Side-chain replacements in a minibinder against a Bacillus FAD-binding protein

A tyrosine projecting from a helix was the most distinctive residue of the site, with both helices of the starting binder gathered around its ring. It belonged to the target, an FAD-binding PCMH-type domain-containing protein from Bacillus. All structures and binding effects described here came from computation rather than measurement.

Target sequence: MTVYLAPKSIEEAVMLLSKEKEKVTIISGGQVVVNKISKGELYPDYLVDVSNIQELKSVRENEHSIFIGACVTHTEIVNNDKIKLNIPAFCQAAITIGDLQVRNRATIGGTICDANLAGDYWGVWYLTNSEVWVCSQEGIRKVPIRSLVKGQNELLLKPEEFIYGIEIPKLLESAYIKFYLRSRQMLGVTIVHNQAAITGIQLHPILVDTIRENIFDFFDETLISSYQKYKVHIANYLITKFKKGDNKCK

Starting binder, a 64-residue minibinder: PERVIDFDEEDKEEAERQYEEVKEEVRNSDDLSEEEKEASIEQLDALYNEIVEEREQGNVKILV

The two are predicted to dock like this:
């Protein structure tokens, strides 16, 4: 039988997570965790719901970055003027996520924990190597997100740790392009000046320098299939079209 | 409202050019078996045909 617990402080949450004999799972939006439980991938004794901890719902602007708490929802990101002004690509990515009901329930912490590297935010996170704040009984440690990712759907997160939030550098002149056919997402492109991150082609975001004429040099040619190669052509075309359009309509 | 870049006729022509180029590379590959070539071309054809069909229905979108 799974026990539901809803601590109101970080201190309570880390104490509950430290129980050795019992399986504890953190919920901060529930969408990914509920799916894993229904698939038989998780068997928790305790569900610890951190969504009532106000610290985890904060969005704070610093001089060079924005901190986003782990329980902030996608809808809250879409509606946050600090994020829209300072990291427009991130706001644009959030708008494209799922449908409104998904955006209202799913959180940034749940998205990081799922580590679906084709996801809409992962371009911003890989480009900036954003710092993930990881909480435990020992306090907060800050981990660059590329160092936290072991692989698709896998993080180097200790059993006694949970995600407190993520700190994203400001990217004032940034954009996100999502190519999709009406029913399916095909790829995403995050553009910042002369750099881009391409998601949905290989197993992780591919960082490219858009000054160079041939972005294929940045893809692992030993692992790129013809299907993926065609998607790279589409991504390159989108980058080129975006840069021409941006220059012409001002 | 969505921020949309429409997939226009010029975009379609470029997508077709790239599709044909990649198919020709598959046909000329020394590294792929005939079965692998057939599978690769089938995947490329499916994607390209989907793009064409969706565009004819006015459904292809590029969000910004």
């Amino acid at each position: 039988m799974t026990v539901y617990l809803a601590p109101k402080s970080i201190e309570e949450a880390v104490m509950l997570l430290s129980k050795e004999k019992e399986k504890v799972t953190i919920i901060s939006g529930g969408q990914v965790v509920v799916n894993k439980i229904s698939k038989g991938e998780l068997y928790p004794d305790y569900l610890v719901d951190v969504s009532n901890i106000q610290e985890l719902k904060s969005v704070r602007e610093n001089e060079h970055s924005i901190f986003i708490g782990a329980c902030v929802t996608h809808t809250e990101i879409v509606n946050n003027d600090k994020i829209k002004l300072n990291i427009p690509a991130f706001c644009q990515a959030a708008i494209t996520i799922g449908d409104l009901q998904v955006r209202n329930r799913a959180t940034i912490g749940g998205t990081i924990c799922d580590a679906n590297l084709a996801g809409d935010y992962w371009g911003v996170w890989y480009l900036t190597n954003s710092e993930v704040w990881v909480c435990s009984q020992e306090g907060i440690r800050k981990v660059p997100i590329r160092s936290l990712v072991k692989g698709q759907n896998e993080l180097l997160l200790k059993p006694e740790e949970f995600i407190y939030g993520i700190e994203i550098p400001k990217l004032l002149e940034s954009a996100y392009i999502k190519f999709y056919l009406r029913s399916r997402q095909m790829l995403g492109v995050t553009i910042v000046h002369n750099q881009a991150a391409i998601t949905g082609i290989q197993l992780h975001p591919i960082l490219v320098d858009t000054i160079r004429e041939n972005i294929f040099d940045f893809f692992d040619e030993t692992l790129i299939s013809s299907y993926q190669k065609y998607k790279v052509h589409i991504a390159n075309y989108l980058i080129t079209k975006f840069k021409k359009g941006d220059n012409k309509c001002k | 409202p969505e921020r949309v870049i429409d997939f226009d006729e010029e975009d379609k022509e470029e997508a077709e050019r790239q599709y044909e180029e990649v198919k020709e590379e598959v046909r000329n590959s020394d590294d792929l078996s005939e079965e692998e070539k057939e599978a690769s071309i089938e995947q490329l054809d499916a994607l390209y045909n989907e793009i064409v069909e969706e565009r004819e229905q006015g459904n292809v979108k590029i969000l910004v």

That tyrosine was Y230. The binder's first helix ran along the target's helical face, past K229, Y230, H233, Y237 and K241, while its second helix reached from S226 and Y227 across to L181 and R184. Its C-terminal strand lay beside the target strand carrying K178, F179 and Y180. Each variant was made from the running best, initially this starting design, and compared with it.

The first variant combined F to Y at position 7 with Y to S at position 19, which pushed predicted binding sharply downward. The binder's F7 had rested on the target's F179, and its Y19 on Y230. No reliable bound structure emerged. Adding a hydroxyl to one ring or removing the other could each have disturbed a hydrophobic contact, and their effects could not be separated.

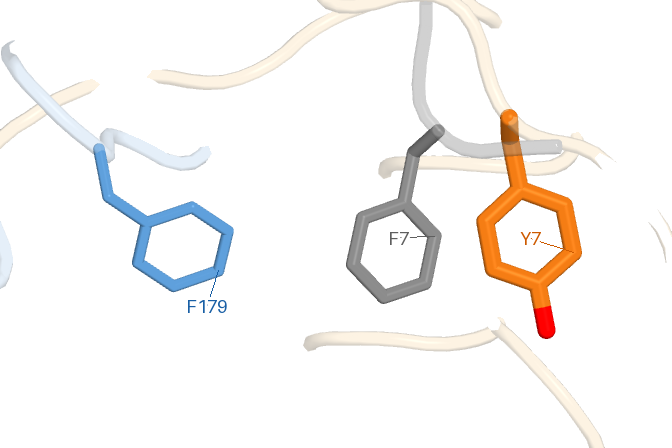
F to Y at position 7 beside the target's F179, with the variant laid onto the earlier pose, the old side chain gray, the new one orange and target residues blue. These views use one predicted model apiece and draw its polar contacts as dashes; the description keeps to bonds found in a majority of the models.

The binder was next altered by Y to P at position 19, and its modelled grip was greatly loosened. Its placement on the target became uncertain. Proline, like serine, offered no aromatic ring to the target's Y230, and it probably also distorted the binder's first helix.

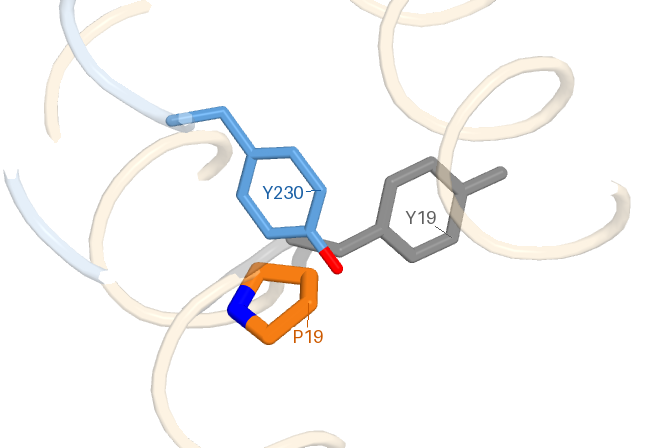
Y to P at position 19, with the target's Y230.

Once Y to F at position 48 and I to Q at position 51 were introduced, the design was expected to be a much weaker binder. In its second helix, Y48 had only grazed the target's Y230, whereas I51 had lain against L181. The variant found no dependable pose. A polar amide in place of isoleucine was a plausible cause, although the lost hydroxyl at position 48 could also have mattered.

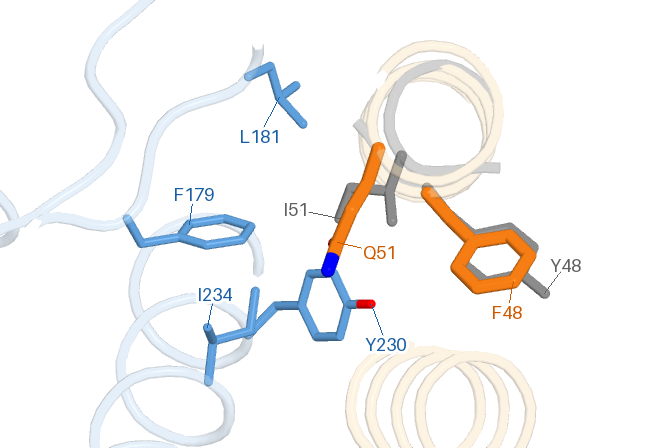
I to Q at position 51 and Y to F at position 48, laid onto the earlier pose, with the target's F179, L181, Y230 and I234.

For E to Q at position 10 with L to S at position 44, the computed direction of binding was steeply downward. The binder's E10 had been at the margin of the target's Y237, while L44 had covered S226 and Y230. The complex could no longer be modelled with confidence. A small polar serine seemed a poor substitute for that leucine, but neither replacement was tested alone.

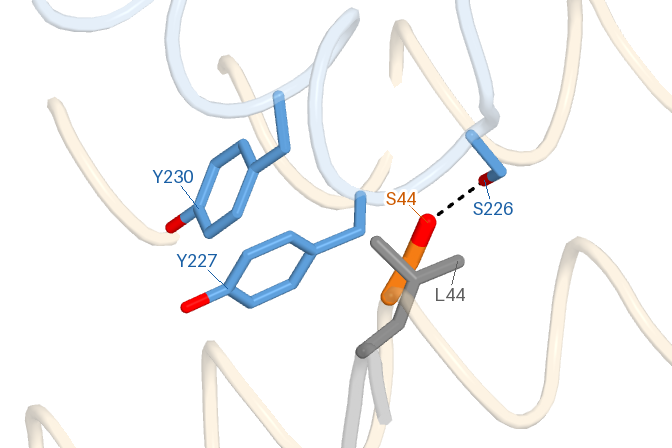
L to S at position 44, with the target's S226, Y227 and Y230.

Introducing E to K at position 14 and S to T at position 40 greatly decreased predicted affinity. The binder's E14 had leaned on the target's Y237, and S40 had scarcely reached S226. No trustworthy pose remained. The charge reversal may have been unwelcome on a helix bearing several lysines, or the branched threonine may have suited the binder's own helix poorly.

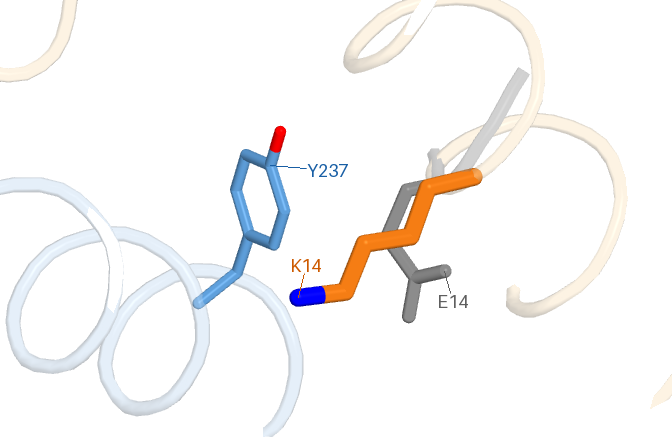
E to K at position 14, laid onto the earlier pose, with the target's Y237.

Together, E to Q at position 2 and Q to G at position 18 moved predicted binding upward. The binder's E2 had made no persistent contact, whereas the neutral Q2 settled against the target's I95. G18 gave up the glutamine's packing on Y230 and H233 but formed a backbone hydrogen bond to H233, and the binder's V22 gained contact with K229. Removing a charge or allowing the helix a closer approach could each have helped. Both replacements entered the running best.

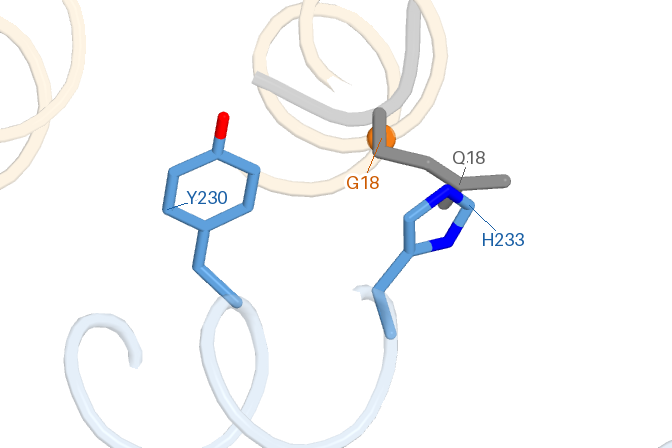
Q to G at position 18, with the target's Y230 and H233.

The binder was then altered by I to Y at position 51, which greatly loosened its computed hold. I51 had fitted against the target's L181 and Y230, and with tyrosine there the pose became unreliable. Taken with the earlier glutamine, this suggested a space suited to a compact hydrocarbon, with little tolerance for bulk or polarity.

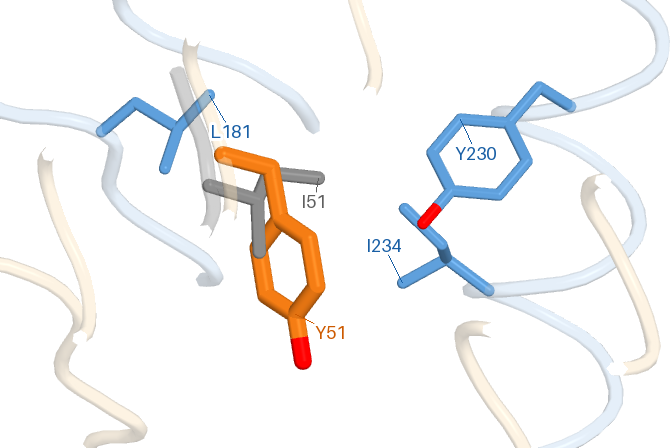
I to Y at position 51, with the target's L181, Y230 and I234.

With N to P at position 59 in place, the design became a weaker binder in the prediction. The binder's N59 had made a backbone hydrogen bond with the backbone of the target's R182. P59 touched F179 instead, and the backbone bond between the binder's K61 and the target's Y180 also disappeared. Proline, which is rigid and lacks an amide hydrogen, probably frayed the pairing of the strands.

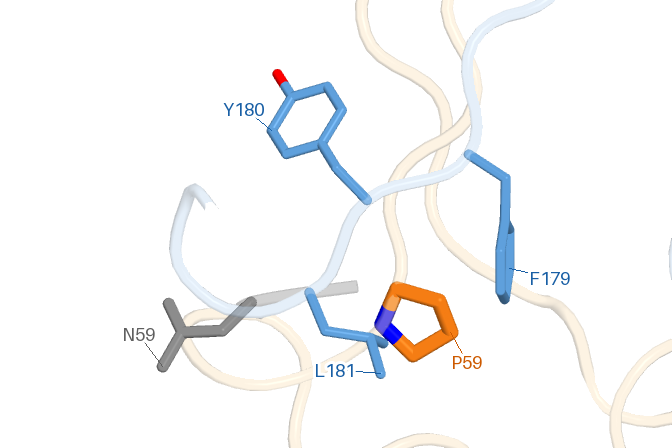
N to P at position 59, with the old binder laid onto the new pose and the target's F179, Y180 and L181.

For E to D at position 50, the expected direction of binding was downward. The shorter aspartate preserved the salt bridge to the target's R184 but no longer packed against L181, and the binder's N59 lost its backbone bond with R182. Charge alone was apparently insufficient at this position.

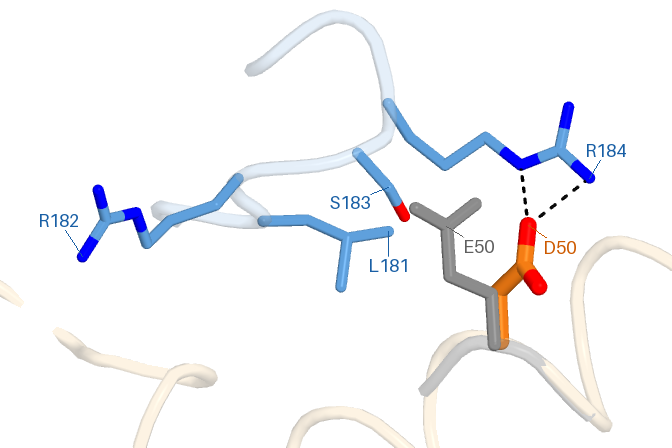
E to D at position 50, with the target's L181, R182, S183 and R184.

Introducing V to M at position 64 increased predicted affinity. At the binder's C-terminus, valine had touched only the target's F242, whereas methionine also reached I177, L238 and K241. Its long, flexible side chain seemed to fill a largely hydrophobic recess between strand and helix. The binder's Q2 also left I95 to form hydrogen bonds with Q92 and the backbone of Y176. M64 was carried forward in the running best.

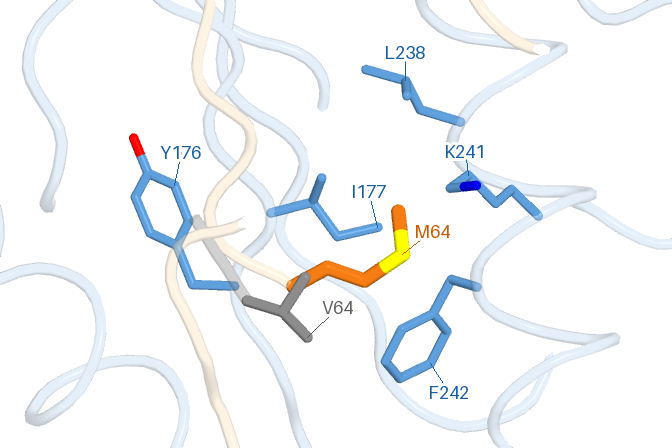
V to M at position 64, with the target's Y176, I177, L238, K241 and F242.

Pairing A to V at position 15 with M to V at position 64 drove modelled binding far downward. The binder's V64 again reached only F242, and Q2 returned to I95. V15 retained alanine's backbone hydrogen bond to the target's Y230. Because the fall exceeded the earlier gain from methionine, the branched valine at position 15 probably added a cost, although its contacts did not reveal one.

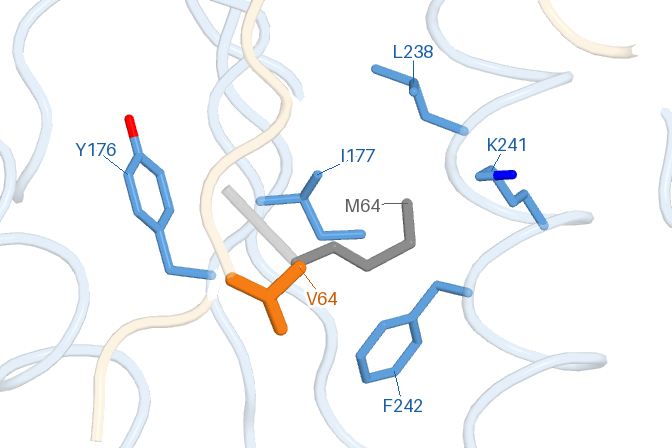
M to V at position 64, with the target's Y176, I177, L238, K241 and F242.

The binder was altered by D to A at position 8, and its predicted grip slackened greatly. Alanine could not keep the salt bridge to the target's K241, which the binder's E10 took up instead. The binder also lost the packing of D11 on K241 and of M64 on L238. Aspartates just before a helix often stabilize its first turn, so the damage may have been partly structural.

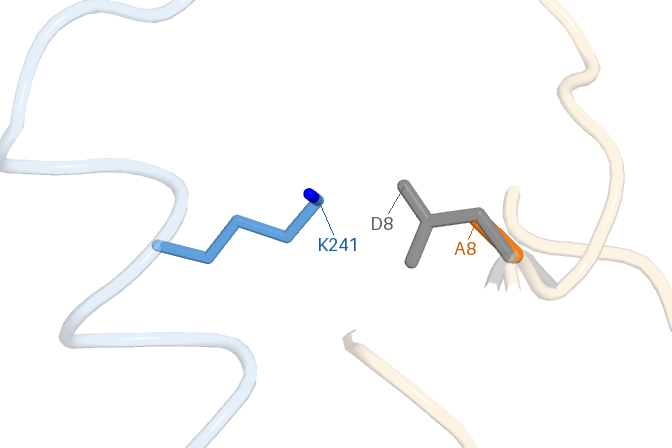
D to A at position 8, with the target's K241.

Once Q to L at position 2 and E to P at position 10 were introduced, the design was computed to bind far more weakly. The binder's Q2 had hydrogen-bonded to the target's Q92 and the Y176 backbone, which a leucine side chain cannot do. E10 had hardly met Y237, but proline could have reshaped the start of the helix. With no convincing pose, the cause remained open.

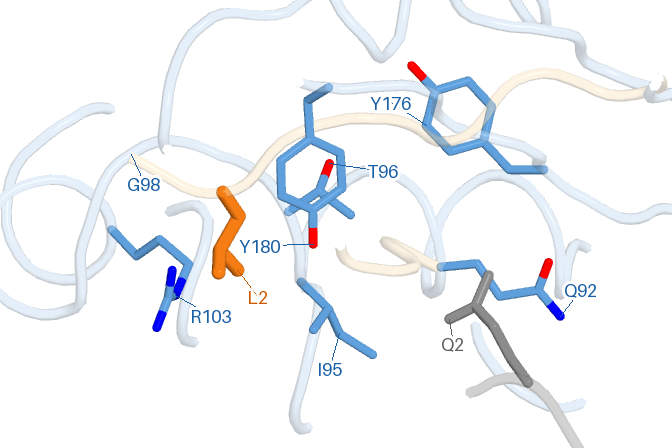
Q to L at position 2, laid onto the earlier pose, with target residues including Q92, I95, T96 and Y176.

For E to M at position 50, predicted binding went down. Methionine kept the packing on the target's L181 but forfeited the salt bridge to R184, and more distant bonds from the binder's Q2 to Q92 and D8 to K241 also lapsed. This complemented the aspartate result, suggesting that glutamate was favored for supplying both reach and charge.

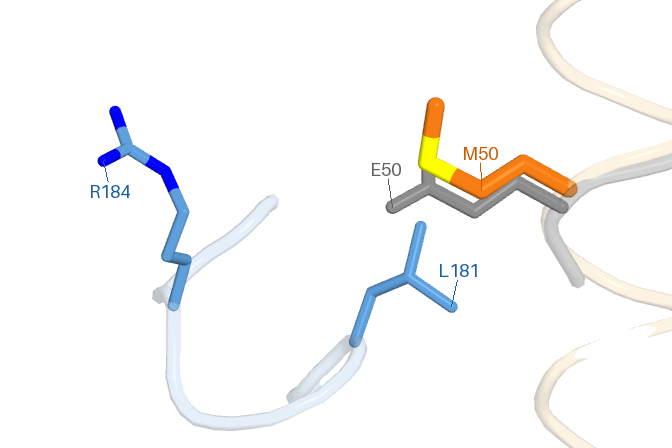
E to M at position 50, with the target's L181 and R184.

Introducing D to E at position 11 greatly reduced expected affinity. Glutamate retained the hydrogen bond and packing with the target's Y237 and the salt bridge to K241, although it no longer packed on that lysine. Elsewhere, the binder lost the bonds from Q2 to Q92, D8 to K241 and E54 to R182. The longer side chain may have shifted the binder, but the local contacts hardly explained so large a loss.

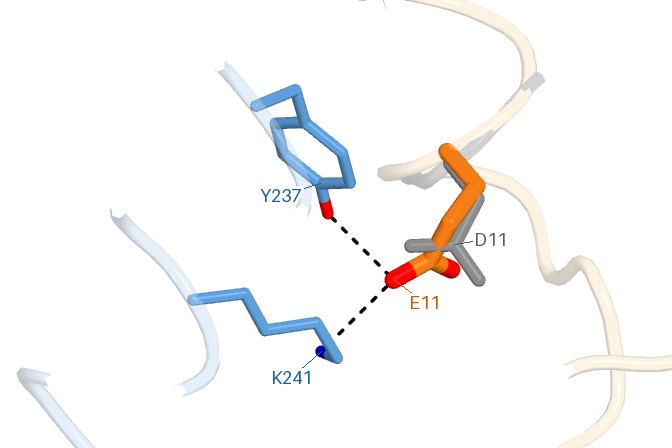
D to E at position 11, with the target's Y237 and K241.

Replacing V with A at position 60 pushed predicted binding upward. The binder's valine had packed on the target's F179 and L181, whereas alanine only brushed them and Y180. The binder's E54 took over from I51 in touching L181, while D11 stopped packing on K241 and D8 lost its salt bridge, which was evidently dispensable here. The contacts did not explain the gain, though relief of crowding was possible. A60 joined the running best.

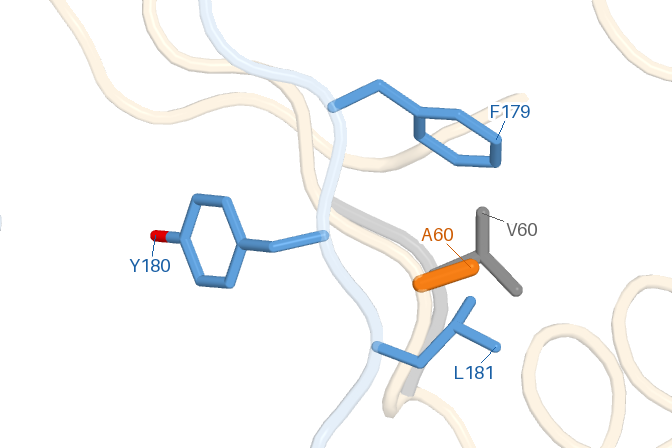
V to A at position 60, with the target's F179, Y180 and L181.

The binder was altered by G to S at position 18 and E to K at position 21, and its modelled grip stayed about as it was. Both binder positions had been making only glancing contact with the target. S18 now packed on Y230 and H233, and K21 on H233, while V22 lost contact with K229. The added contacts brought no clear benefit, and neither replacement was kept.

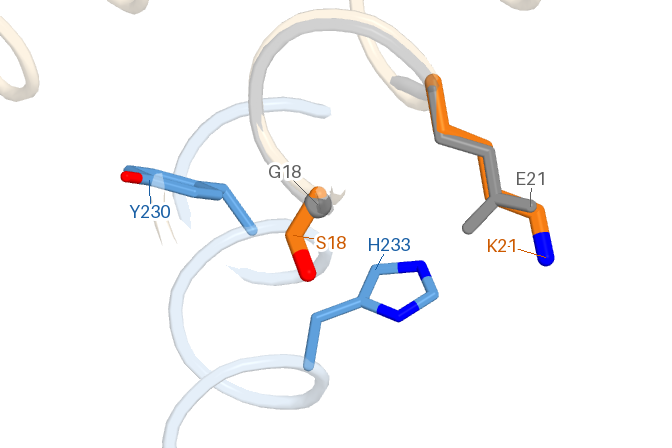
G to S at position 18 and E to K at position 21, with the target's Y230 and H233.

The best design overall therefore carried E to Q at position 2, Q to G at position 18, V to A at position 60 and V to M at position 64. It was predicted to bind far better than the starting design, with a confidently modelled interface.

Final binder: PQRVIDFDEEDKEEAERGYEEVKEEVRNSDDLSEEEKEASIEQLDALYNEIVEEREQGNAKILM

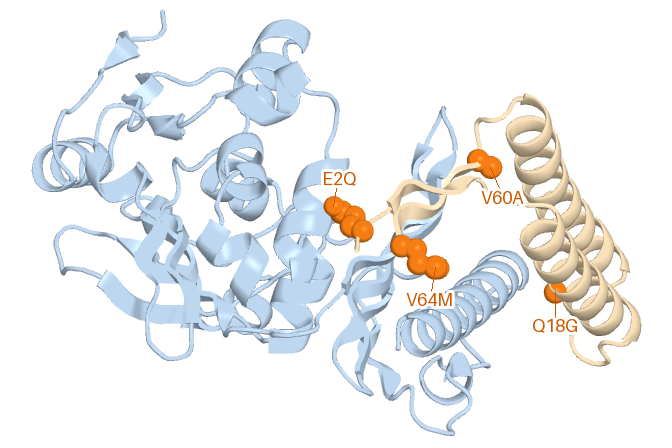
The whole final complex, with the target pale blue, the binder pale orange and the side chains that differ from the start as orange spheres.

The predictions favored a binder that surrounded the target's Y230 with an aromatic residue at position 19 and aliphatic ones at 22, 44 and 47, with alanine at 15 and a compact hydrophobic residue at 51 nearby. Along the target's strand, they favored phenylalanine at position 7 against F179, intact backbone pairing from positions 59, 61 and 63, alanine over valine at 60, and a long hydrophobic side chain at 64 against I177 and F242. The preferred acids had particular lengths: aspartate at positions 8 and 11 near K241, and glutamate at 50 for L181 and R184. Glutamine at 2 and a small residue at 18 were favored too, although they were gained only as a pair.

The predictions argued against proline at 19 or 59, tyrosine at 51, and removing the aspartate at 8. On the less certain evidence of paired replacements, they also discouraged polar residues at 44 or 51, valine at 15 and a positive charge at 14.